How can a protein hold on to a surface that offers little more than short stretches of strand, a few exposed hydrophobic side chains and loops dotted with acidic residues? Nonpolar groups there need covering, while any polar group that loses its water needs a new partner. That was the problem posed by a site on 12655_t:CDS:1, a protein from Funneliformis (the sequence used may be just one domain of it), and the binder was a nanobody of 126 residues. All the structures and outcomes described here came from model predictions, and none from experiment.

The target sequence: MKVQIILLFFIAYLASESYAKQCKISCKGKNVHEIGGSGSGCYGLDPSDPFRSCEASTPGTSYEFFDDFGCKGSVVRSGQDFVVFRPPPVKAKSVKISCP

The starting nanobody: QVQLVESGGGSVQAGGSLRLSCAASGNISSLFLVGWFRQAPGKEREGVAALLIKYSYTYYADSVKGRFTVSLDNAKNTVYLQMNSLKPEDTALYYCAAAGPRFPFNWNSPGSYDYWGQGTQVTVSA

Backbone model:
């Protein structure tokens, strides 16, 4: 009984660590760009390679693209999991990635 | 190829000000991102402020917004961190860091930086 309770806390702790693990999105412009890997956060982008699609590594990952650095200004696009964007391709200076 | 040397650290009472300098051995305007990190004893190194050079864009940790200002003097090849309204919680070893062009980047992640200085101590007494 005590061992099972400890194991359940350990499993829950490991599951928590998995959710806090890196989640990434792979976005395709002319090149493929992997973004993220440090958990939820704001990532700076080069707007010179606009994205036509993005795919998340972990189900439930969402992303918001901004027209300024630091996840400031206006959200120009958003998505979750896998998205093929309607034209024009997403030209952004930053993206906010939210891991599940 | 780039060497960074911090200076301007010291001891100050709470509410005081200090200005840190980071002198670069190479042409700092050819770099992409320059930032300040700090590490208090027993804690992980954390991002404080950064400057995205090409765009003159600045980043600040929430804990220092409104109190600290990062700036660049191209003529002196030097980055500054003006620290005002200092608190005991600001006590730490402060590092200058720099990176060449890379995208994507995360300004407050140490892994985003290629070059590091030796650090300068800032101590804020109550």
């Amino acid at each position: 009984m005590k061992v099972q309770i400890i194991l359940l806390f350990f499993i829950a702790y490991l599951a928590s660590e998995s959710y806090a693990k890196q989640c990434k999105i792979s976005c395709k412009g002319k090149n493929v760009h992997e973004i993220g890997g440090s958990g939820s956060g704001c990532y700076g982008l080069d707007p010179s390679d606009p994205f036509r699609s993005c795919e998340a590594s972990t189900p439930g990952t969402s992303y918001e693209f901004f027209d300024d650095f630091g996840c400031k200004g206006s959200v120009v696009r958003s998505g979750q999991d896998f998205v093929v964007f309607r034209p024009p391709p997403v030209k952004a200076k930053s993206v906010k990635i939210s891991c599940p | 190829q780039v060497q960074l040397v911090e200076s301007g650290g010291g001891s100050v009472q709470a509410g005081g000000s200090l200005r840190l300098s980071c002198a670069a051995s190479g042409n700092i305007s050819s770099l992409f991102l320059v930032g300040w990190f700090r590490q208090a004893p027993g804690k992980e190194r954390e991002g404080v402020a950064a400057l995205l050079i090409k765009y003159s864009y600045t980043y600040y940790a929430d804990s220092v917004k409104g109190r600290f200002t990062v700036s660049l003097d191209n003529a002196k090849n030097t980055v500054y961190l003006q620290m005002n309204s200092l608190k005991p919680e600001d006590t730490a070893l402060y590092y200058c860091a720099a990176a060449g062009p890379r995208f994507p980047f995360n300004w407050n992640s140490p892994g985003s930086y290629d070059y590091w200085g030796q650090g300068t101590q800032v101590t804020v007494s109550a």

Residues are numbered sequentially along each chain, without an antibody numbering scheme. The starting design met the target mainly through two loops. In CDR2, the binder's Leu52, Tyr55 and Tyr57 gathered around target Phe69. In CDR3, the binder's Phe103 lay against target Gly44, Leu45 and Asp46, Pro104 against Ile35, Phe105 against Gly44, and Asn106 against Tyr43. A framework residue, Lys65, sat near the like charge of target Lys72. Each mutant was built on the running best, initially this design, and its mutations were kept only if it improved on it.

With Tyr57 to Phe and Phe103 to Met in the binder, the complex was predicted to be less stable. Tyr57 had hydrogen-bonded to the backbone of target Phe69, and Phe lacks its hydroxyl. At 103, Met exchanged a flat ring for a flexible chain. The mutant could not be placed reliably on the target, so its new contacts were unknown, and either mutation could have been responsible.

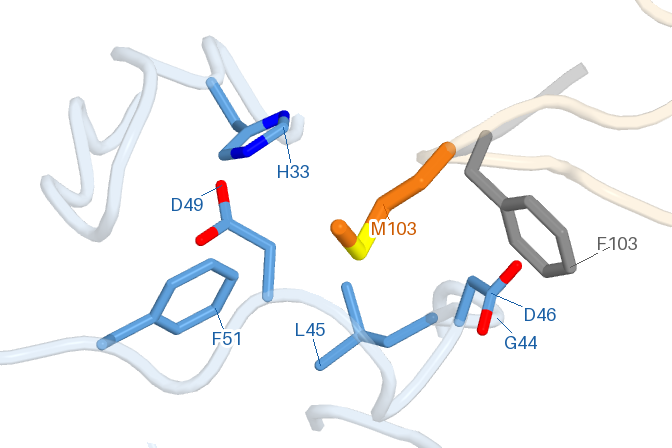
Phe103 to Met near target Gly44, Leu45 and Asp46, with the old side chain in gray, the new one in orange and target residues in blue. Dashes in these pictures mark polar contacts in a single prediction; the discussion ignores those that don't recur across predictions.

The binder bearing Asn106 to Glu underperformed the running best in the prediction. Asn106 had rested against target Tyr43, and Glu brought extra length and a negative charge. No dependable pose emerged, which left open why this version of CDR3 took the mutation poorly.

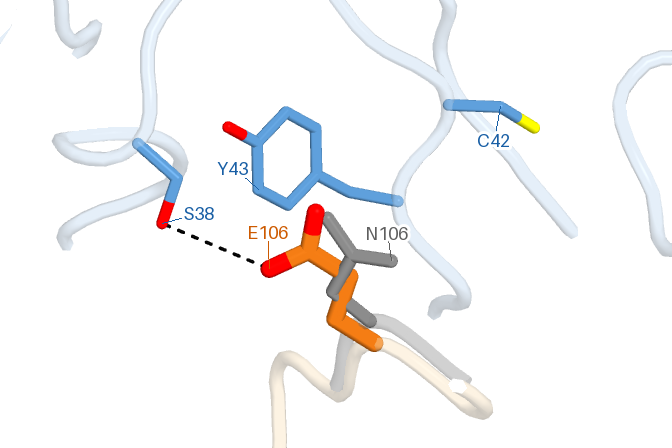
Asn106 to Glu beside target Ser38, Cys42 and Tyr43.

For Tyr57 to Pro with Phe105 to Tyr, the takeaway was that predicted binding deteriorated. Pro removed the ring that had lain against target Phe69 and Gly70, and it also restricts the backbone. Tyr added a hydroxyl to a residue lying close against target Gly44. With the binding mode uncertain, the two effects could not be separated.

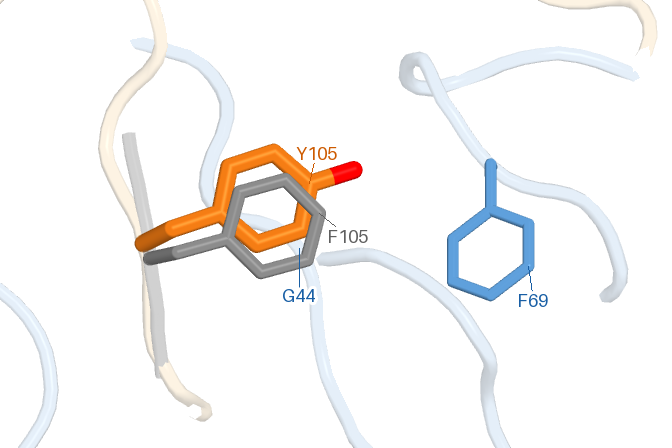
Phe105 to Tyr with target Gly44 and Phe69.

Carrying Pro104 to Leu and Phe105 to Gln, the modelled complex appeared less stable than the running best. Leu placed a larger side chain where Pro had touched target Ile35, and Gln replaced the ring over Gly44 with a polar amide. Crowding and lost packing were both plausible, but there was no trustworthy pose in which to check.

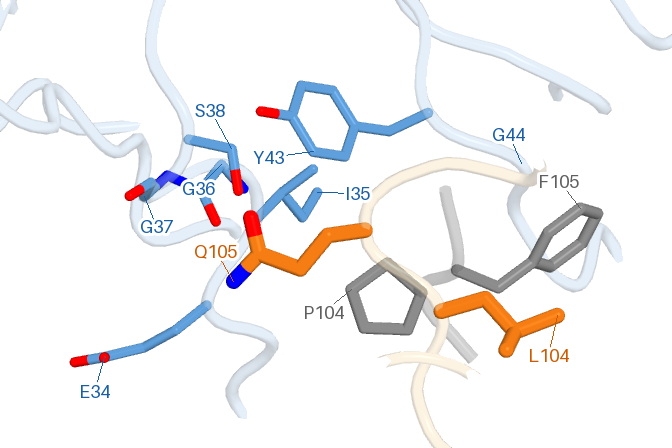
Pro104 to Leu and Phe105 to Gln, laid onto the earlier design's pose near target Ile35, Tyr43 and Gly44.

Once the binder acquired Tyr55 to Lys and Phe105 to Tyr, the complex was expected to be less stable. Lys put a flexible, charged chain where an aromatic ring had met target Phe69, and the pose became uncertain. Tyr105 had now appeared in two weaker mutants, but always with another mutation, so it could not be blamed individually.

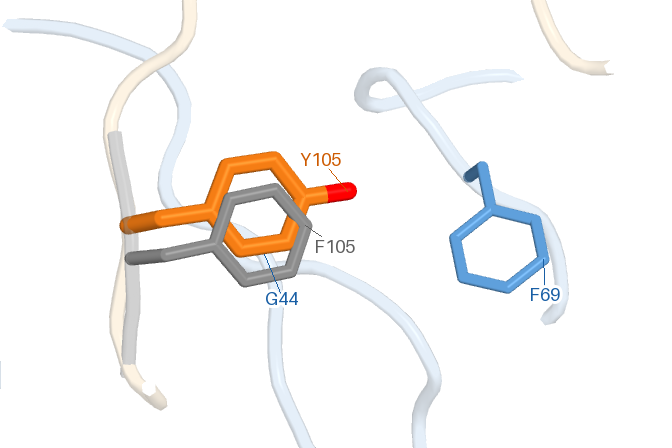
Phe105 to Tyr, shown against target Gly44 and Phe69.

The binder bearing Tyr55 to Ser and Pro104 to Ala was predicted to perform like the running best. Ser55 only grazed target Phe69, whereas Ala104 kept the contact with Ile35. Next door, the binder's Phe103 gained packing against target His33 and Ile35 and a backbone-to-backbone hydrogen bond with Asp46. A gain in CDR3 may have offset a loss in CDR2. The starting design remained the running best.

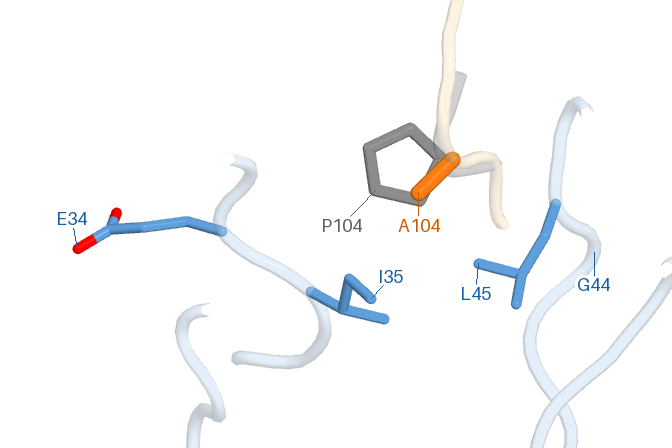
Pro104 to Ala among target Glu34, Ile35, Gly44 and Leu45.

The verdict on Tyr57 to His was that computed binding declined, and the binder had no well-defined position. His is aromatic and can form hydrogen bonds, but it is shorter than Tyr. This single mutation suggested that bonding to the backbone of target Phe69 while covering its neighborhood required the full reach of Tyr.

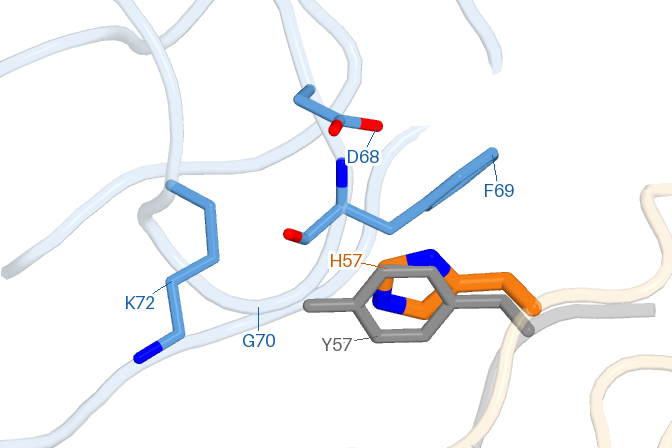
Tyr57 to His near target Asp68, Phe69, Gly70 and Lys72.

With Tyr59 to Val, the predicted complex looked less stable than the running best. This CDR2 residue had only brushed target Phe69 and Gly70, yet the mutant could not be positioned with confidence. So slight a contact does not explain the result, although the ring might have supported its own loop.

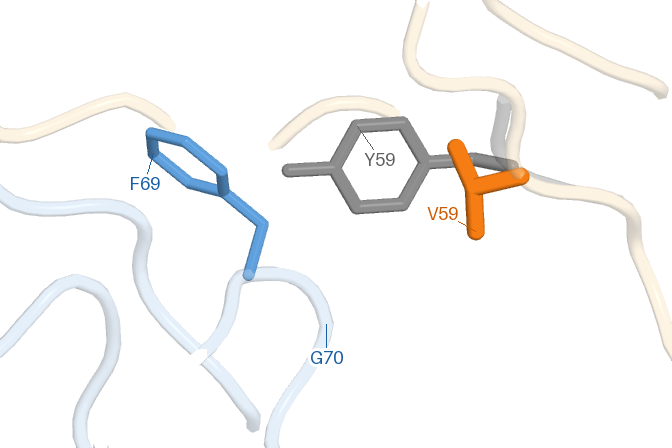
Tyr59 to Val, laid onto the earlier design's pose beside target Phe69 and Gly70.

Given Phe103 to Lys, the binder was predicted to form a less stable complex. A positive charge near target Asp46 and Asp49 might seem attractive, but no reliable pose supported a salt bridge. Phe103 had covered target Gly44, Leu45 and Asp46, and a thin, charged chain was probably a poor substitute for that broad nonpolar face.

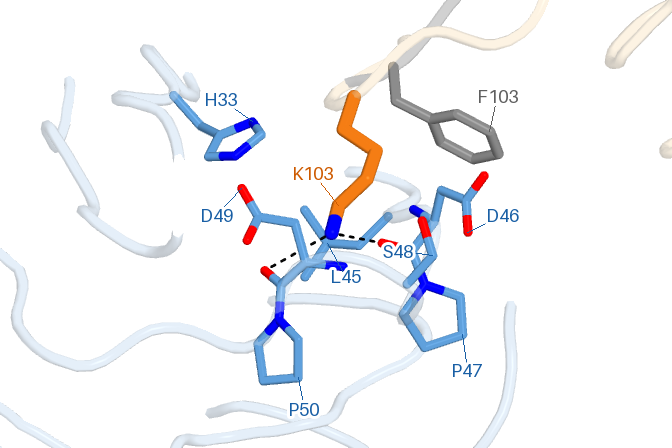
Phe103 to Lys near target His33, Leu45, Asp46 and Asp49.

The binder bearing Phe32 to Leu and Pro104 to Ser outperformed the running best by a large predicted margin. Position 32, in CDR1, made no lasting contact with the target before or after. Ser104 stayed against target Ile35 and added a hydrogen bond to the backbone of Glu34, which Pro, having no donor, could not offer. Phe103 gained the same contacts with target His33, Ile35 and Asp46 as in the Ala104 mutant, suggesting that a small residue in place of Pro let the loop settle closer. Ser104 was the more visible explanation, but an indirect contribution from Leu32 could not be excluded. Both mutations were carried forward.

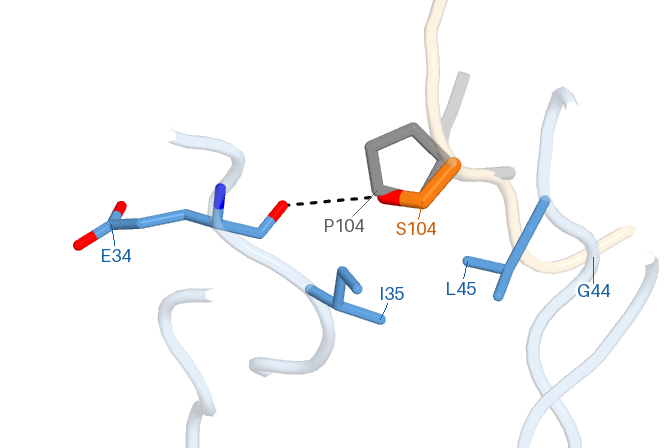
Pro104 to Ser among target Glu34, Ile35, Gly44 and Leu45.

For Phe103 to His with Phe105 to Thr, the upshot was that predicted binding deteriorated sharply. Phe103 had been lying against target His33, Ile35, Leu45 and Asp46, and Phe105 against Gly44. Both gave way to smaller, more polar residues, and no convincing pose remained. Lost nonpolar cover was a likely cause, though its division between the positions was unknown.

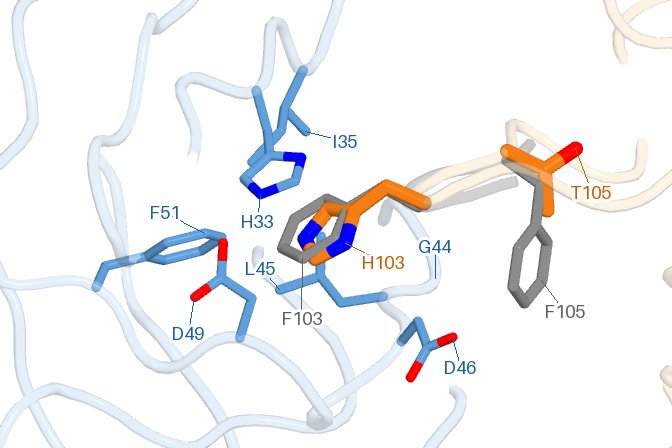
Phe103 to His and Phe105 to Thr near target His33, Ile35, Gly44, Leu45 and Asp46.

Carrying Tyr59 to Phe and Ser104 to Gly, the modelled complex appeared far less stable than the running best. Phe59 now packed against target Phe69, but the binder's Tyr57 lost its hydrogen bond to that residue's backbone. Gly104 gave up both the bond to target Glu34 and the contact with Ile35, and merely skimmed Gly44 and Leu45. Both loops had lost polar anchors, so either mutation could have done the damage.

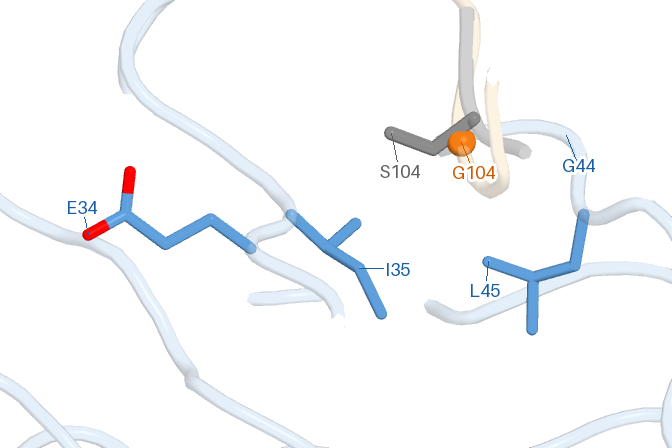
Ser104 to Gly with target Glu34, Ile35, Gly44 and Leu45.

When the binder acquired Ser104 to His, the complex was predicted to be much less stable. His104 still bonded to the backbone of target Glu34 and still lay against Ile35, so the contacts did not account for the drop. One possibility was that the ring fitted awkwardly in a space better suited to a small side chain.

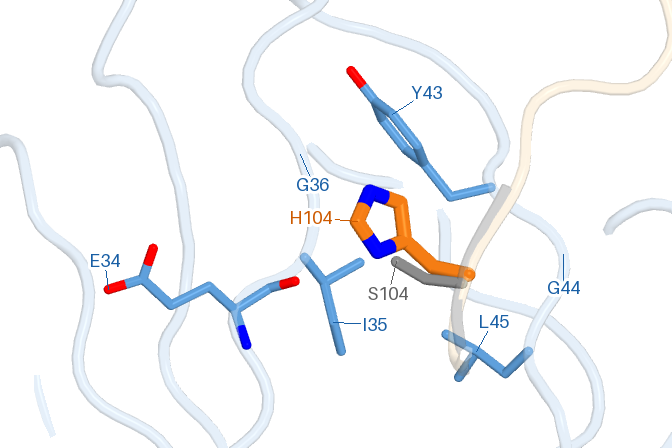
Ser104 to His near target Glu34, Ile35, Tyr43 and Gly44.

The binder bearing Phe105 to Ala fell far short of the running best in the prediction, and its pose was unresolved. Phe105 had both packed against target Gly44 and formed a backbone-to-backbone hydrogen bond with it. Ala keeps the atoms for that bond, so the missing ring was the likely cause. Glycine has no side chain and leaves an open patch that a flat ring can cover well.

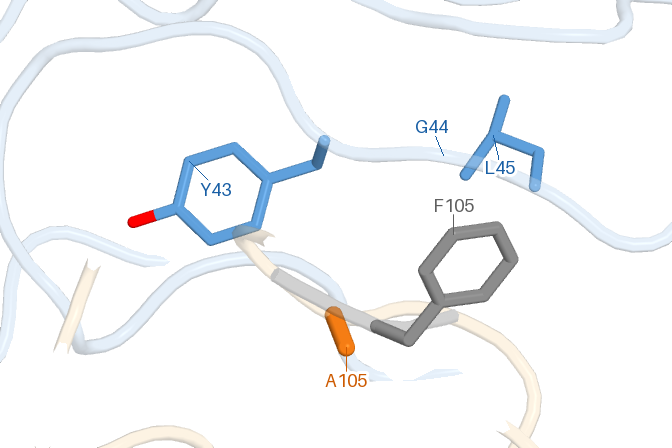
Phe105 to Ala beside target Tyr43, Gly44 and Leu45.

The takeaway for Asn106 to Glu, now made alongside Leu32 and Ser104, was that predicted binding improved. In this background Asn106 had only grazed target Ser38, Cys42 and Tyr43. The longer Glu hydrogen-bonded to Ser38 and lay against Tyr43, while the binder's Phe103 gained contact with target Asp49. The same mutation had fared poorly in the starting design, so its value depended on context, perhaps on how CDR3 was seated. Glu106 joined the running best.

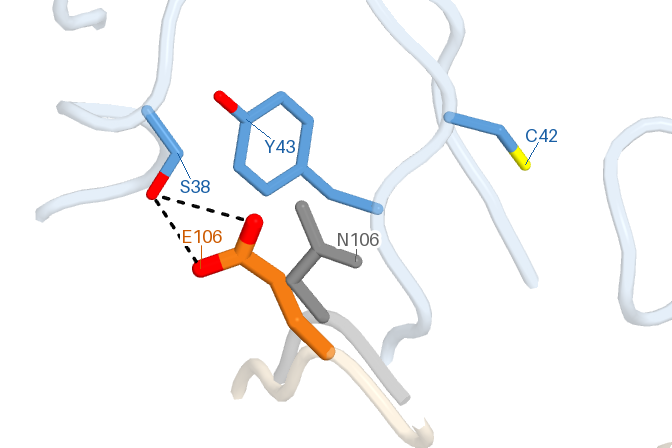
Asn106 to Glu with target Ser38, Cys42 and Tyr43.

With Leu52 to Lys, the computed complex appeared far less stable than the running best. Lys52 still touched target Phe69, and new contacts formed between the binder's Tyr55 and target Lys93 and between Phe105 and Phe69. However, Tyr55 lost a hydrogen bond that it made to target Asp46 in the running best, and Tyr57 lost its bond to the Phe69 backbone. A long, charged chain at this nonpolar spot seemed to have shifted CDR2.

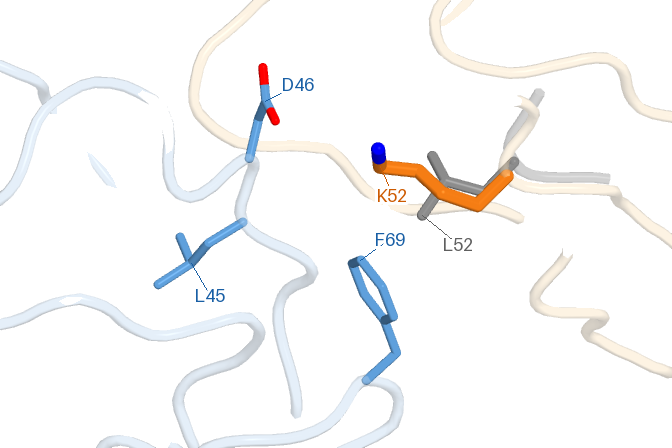
Leu52 to Lys near target Leu45, Asp46 and Phe69.

With the binder given Ser104 to Pro, the complex was expected to be much less stable. Restoring the original residue removed the donor for the bond to target Glu34 and stiffened the loop, and the binder no longer had a clear pose. Because Leu32 and Glu106 were still present, this mutant showed that Ser104 itself mattered to the prediction.

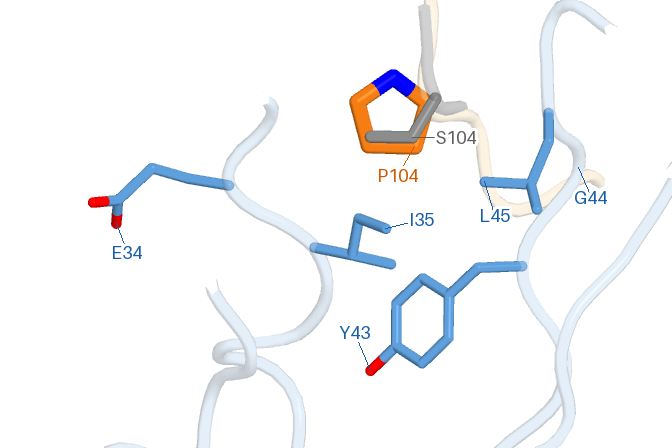
Ser104 to Pro among target Glu34, Ile35, Tyr43 and Gly44.

The binder bearing Leu52 to Trp was predicted to underperform the running best by a wide margin. Trp52 reached target Leu45 as well as Phe69, but the hydrogen bonds from Tyr55 and Tyr57 were lost, just as with Lys52. The binder's Phe103 traded contact with target Asp49 for Asp46, and Lys65 came near the like charge of target Lys72. Since a charged and a hydrophobic replacement broke the same bonds, the size and shape of Leu probably mattered.

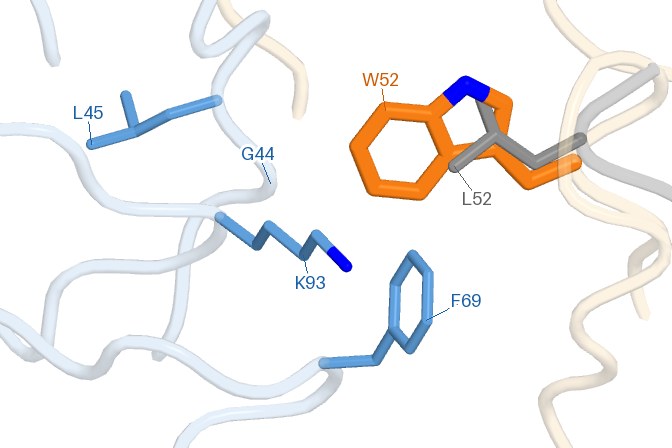
Leu52 to Trp near target Gly44, Leu45, Phe69 and Lys93.

For Phe105 to Pro, the result was a steep decline in predicted binding, with no credible pose. Pro removed the ring that had covered target Gly44 and Leu45. It also lacks a backbone NH and limits backbone shape, either of which could have disrupted the pairing with Gly44.

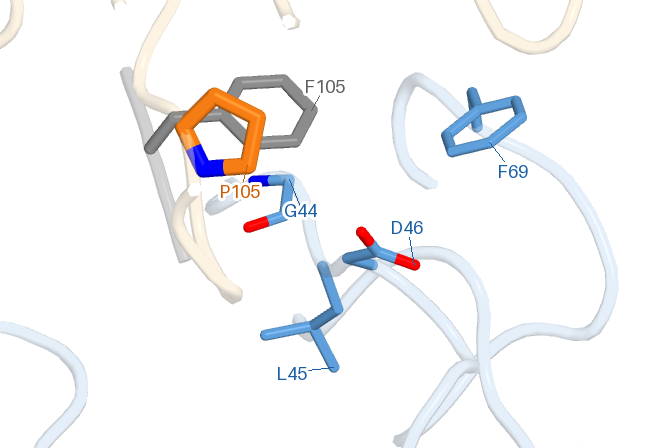
Phe105 to Pro, laid onto the earlier design's pose near target Gly44, Leu45 and Asp46.

The best design overall carried Phe32 to Leu, Pro104 to Ser and Asn106 to Glu. It was predicted to bind far better than the starting nanobody, and its interface was modelled with confidence.

Its sequence: QVQLVESGGGSVQAGGSLRLSCAASGNISSLLLVGWFRQAPGKEREGVAALLIKYSYTYYADSVKGRFTVSLDNAKNTVYLQMNSLKPEDTALYYCAAAGPRFSFEWNSPGSYDYWGQGTQVTVSA

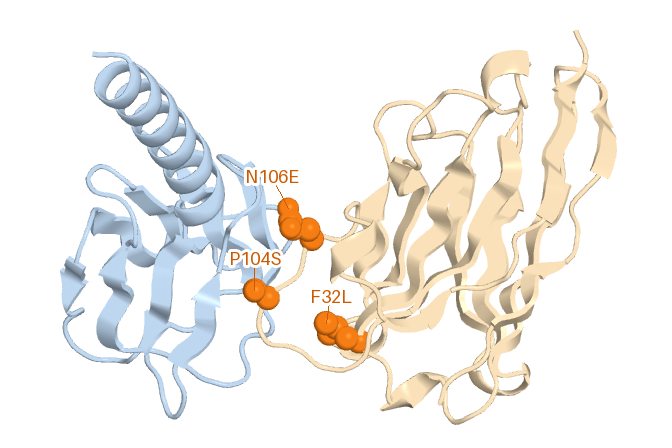
The whole final complex, with the target in pale blue, the binder in pale orange and the side chains that differ from the start as orange spheres.

On this target, the predictions favored a CDR3 that combined backbone hydrogen bonds with close packing. Binder position 103 called for a nonpolar ring, Phe, lying against target His33, Ile35, Leu45, Asp49 and Phe51 while its backbone bonded to Asp46. Position 104 suited a small donor, Ser, bonded to the Glu34 backbone beside Ile35. Position 105 suited Phe, covering Gly44 and Leu45 and pairing with the Gly44 backbone. Glu at 106 reached Ser38 and Tyr43, but helped only with Leu32 and Ser104 in place.

Around target Phe69, the predictions favored a compact Leu at binder position 52 and Tyr at 57, which bonded to the Phe69 backbone. Tyr55 added packing and a bond to target Asp46, although the evidence that it was essential was weaker. The changes to avoid were larger side chains at 52, Pro or a bulky ring at 104, Lys at 103, and loss of the aromatic residues at 57, 59 or 105. Extra packing was not favored when it came at the cost of the hydrogen bonds anchoring the two loops.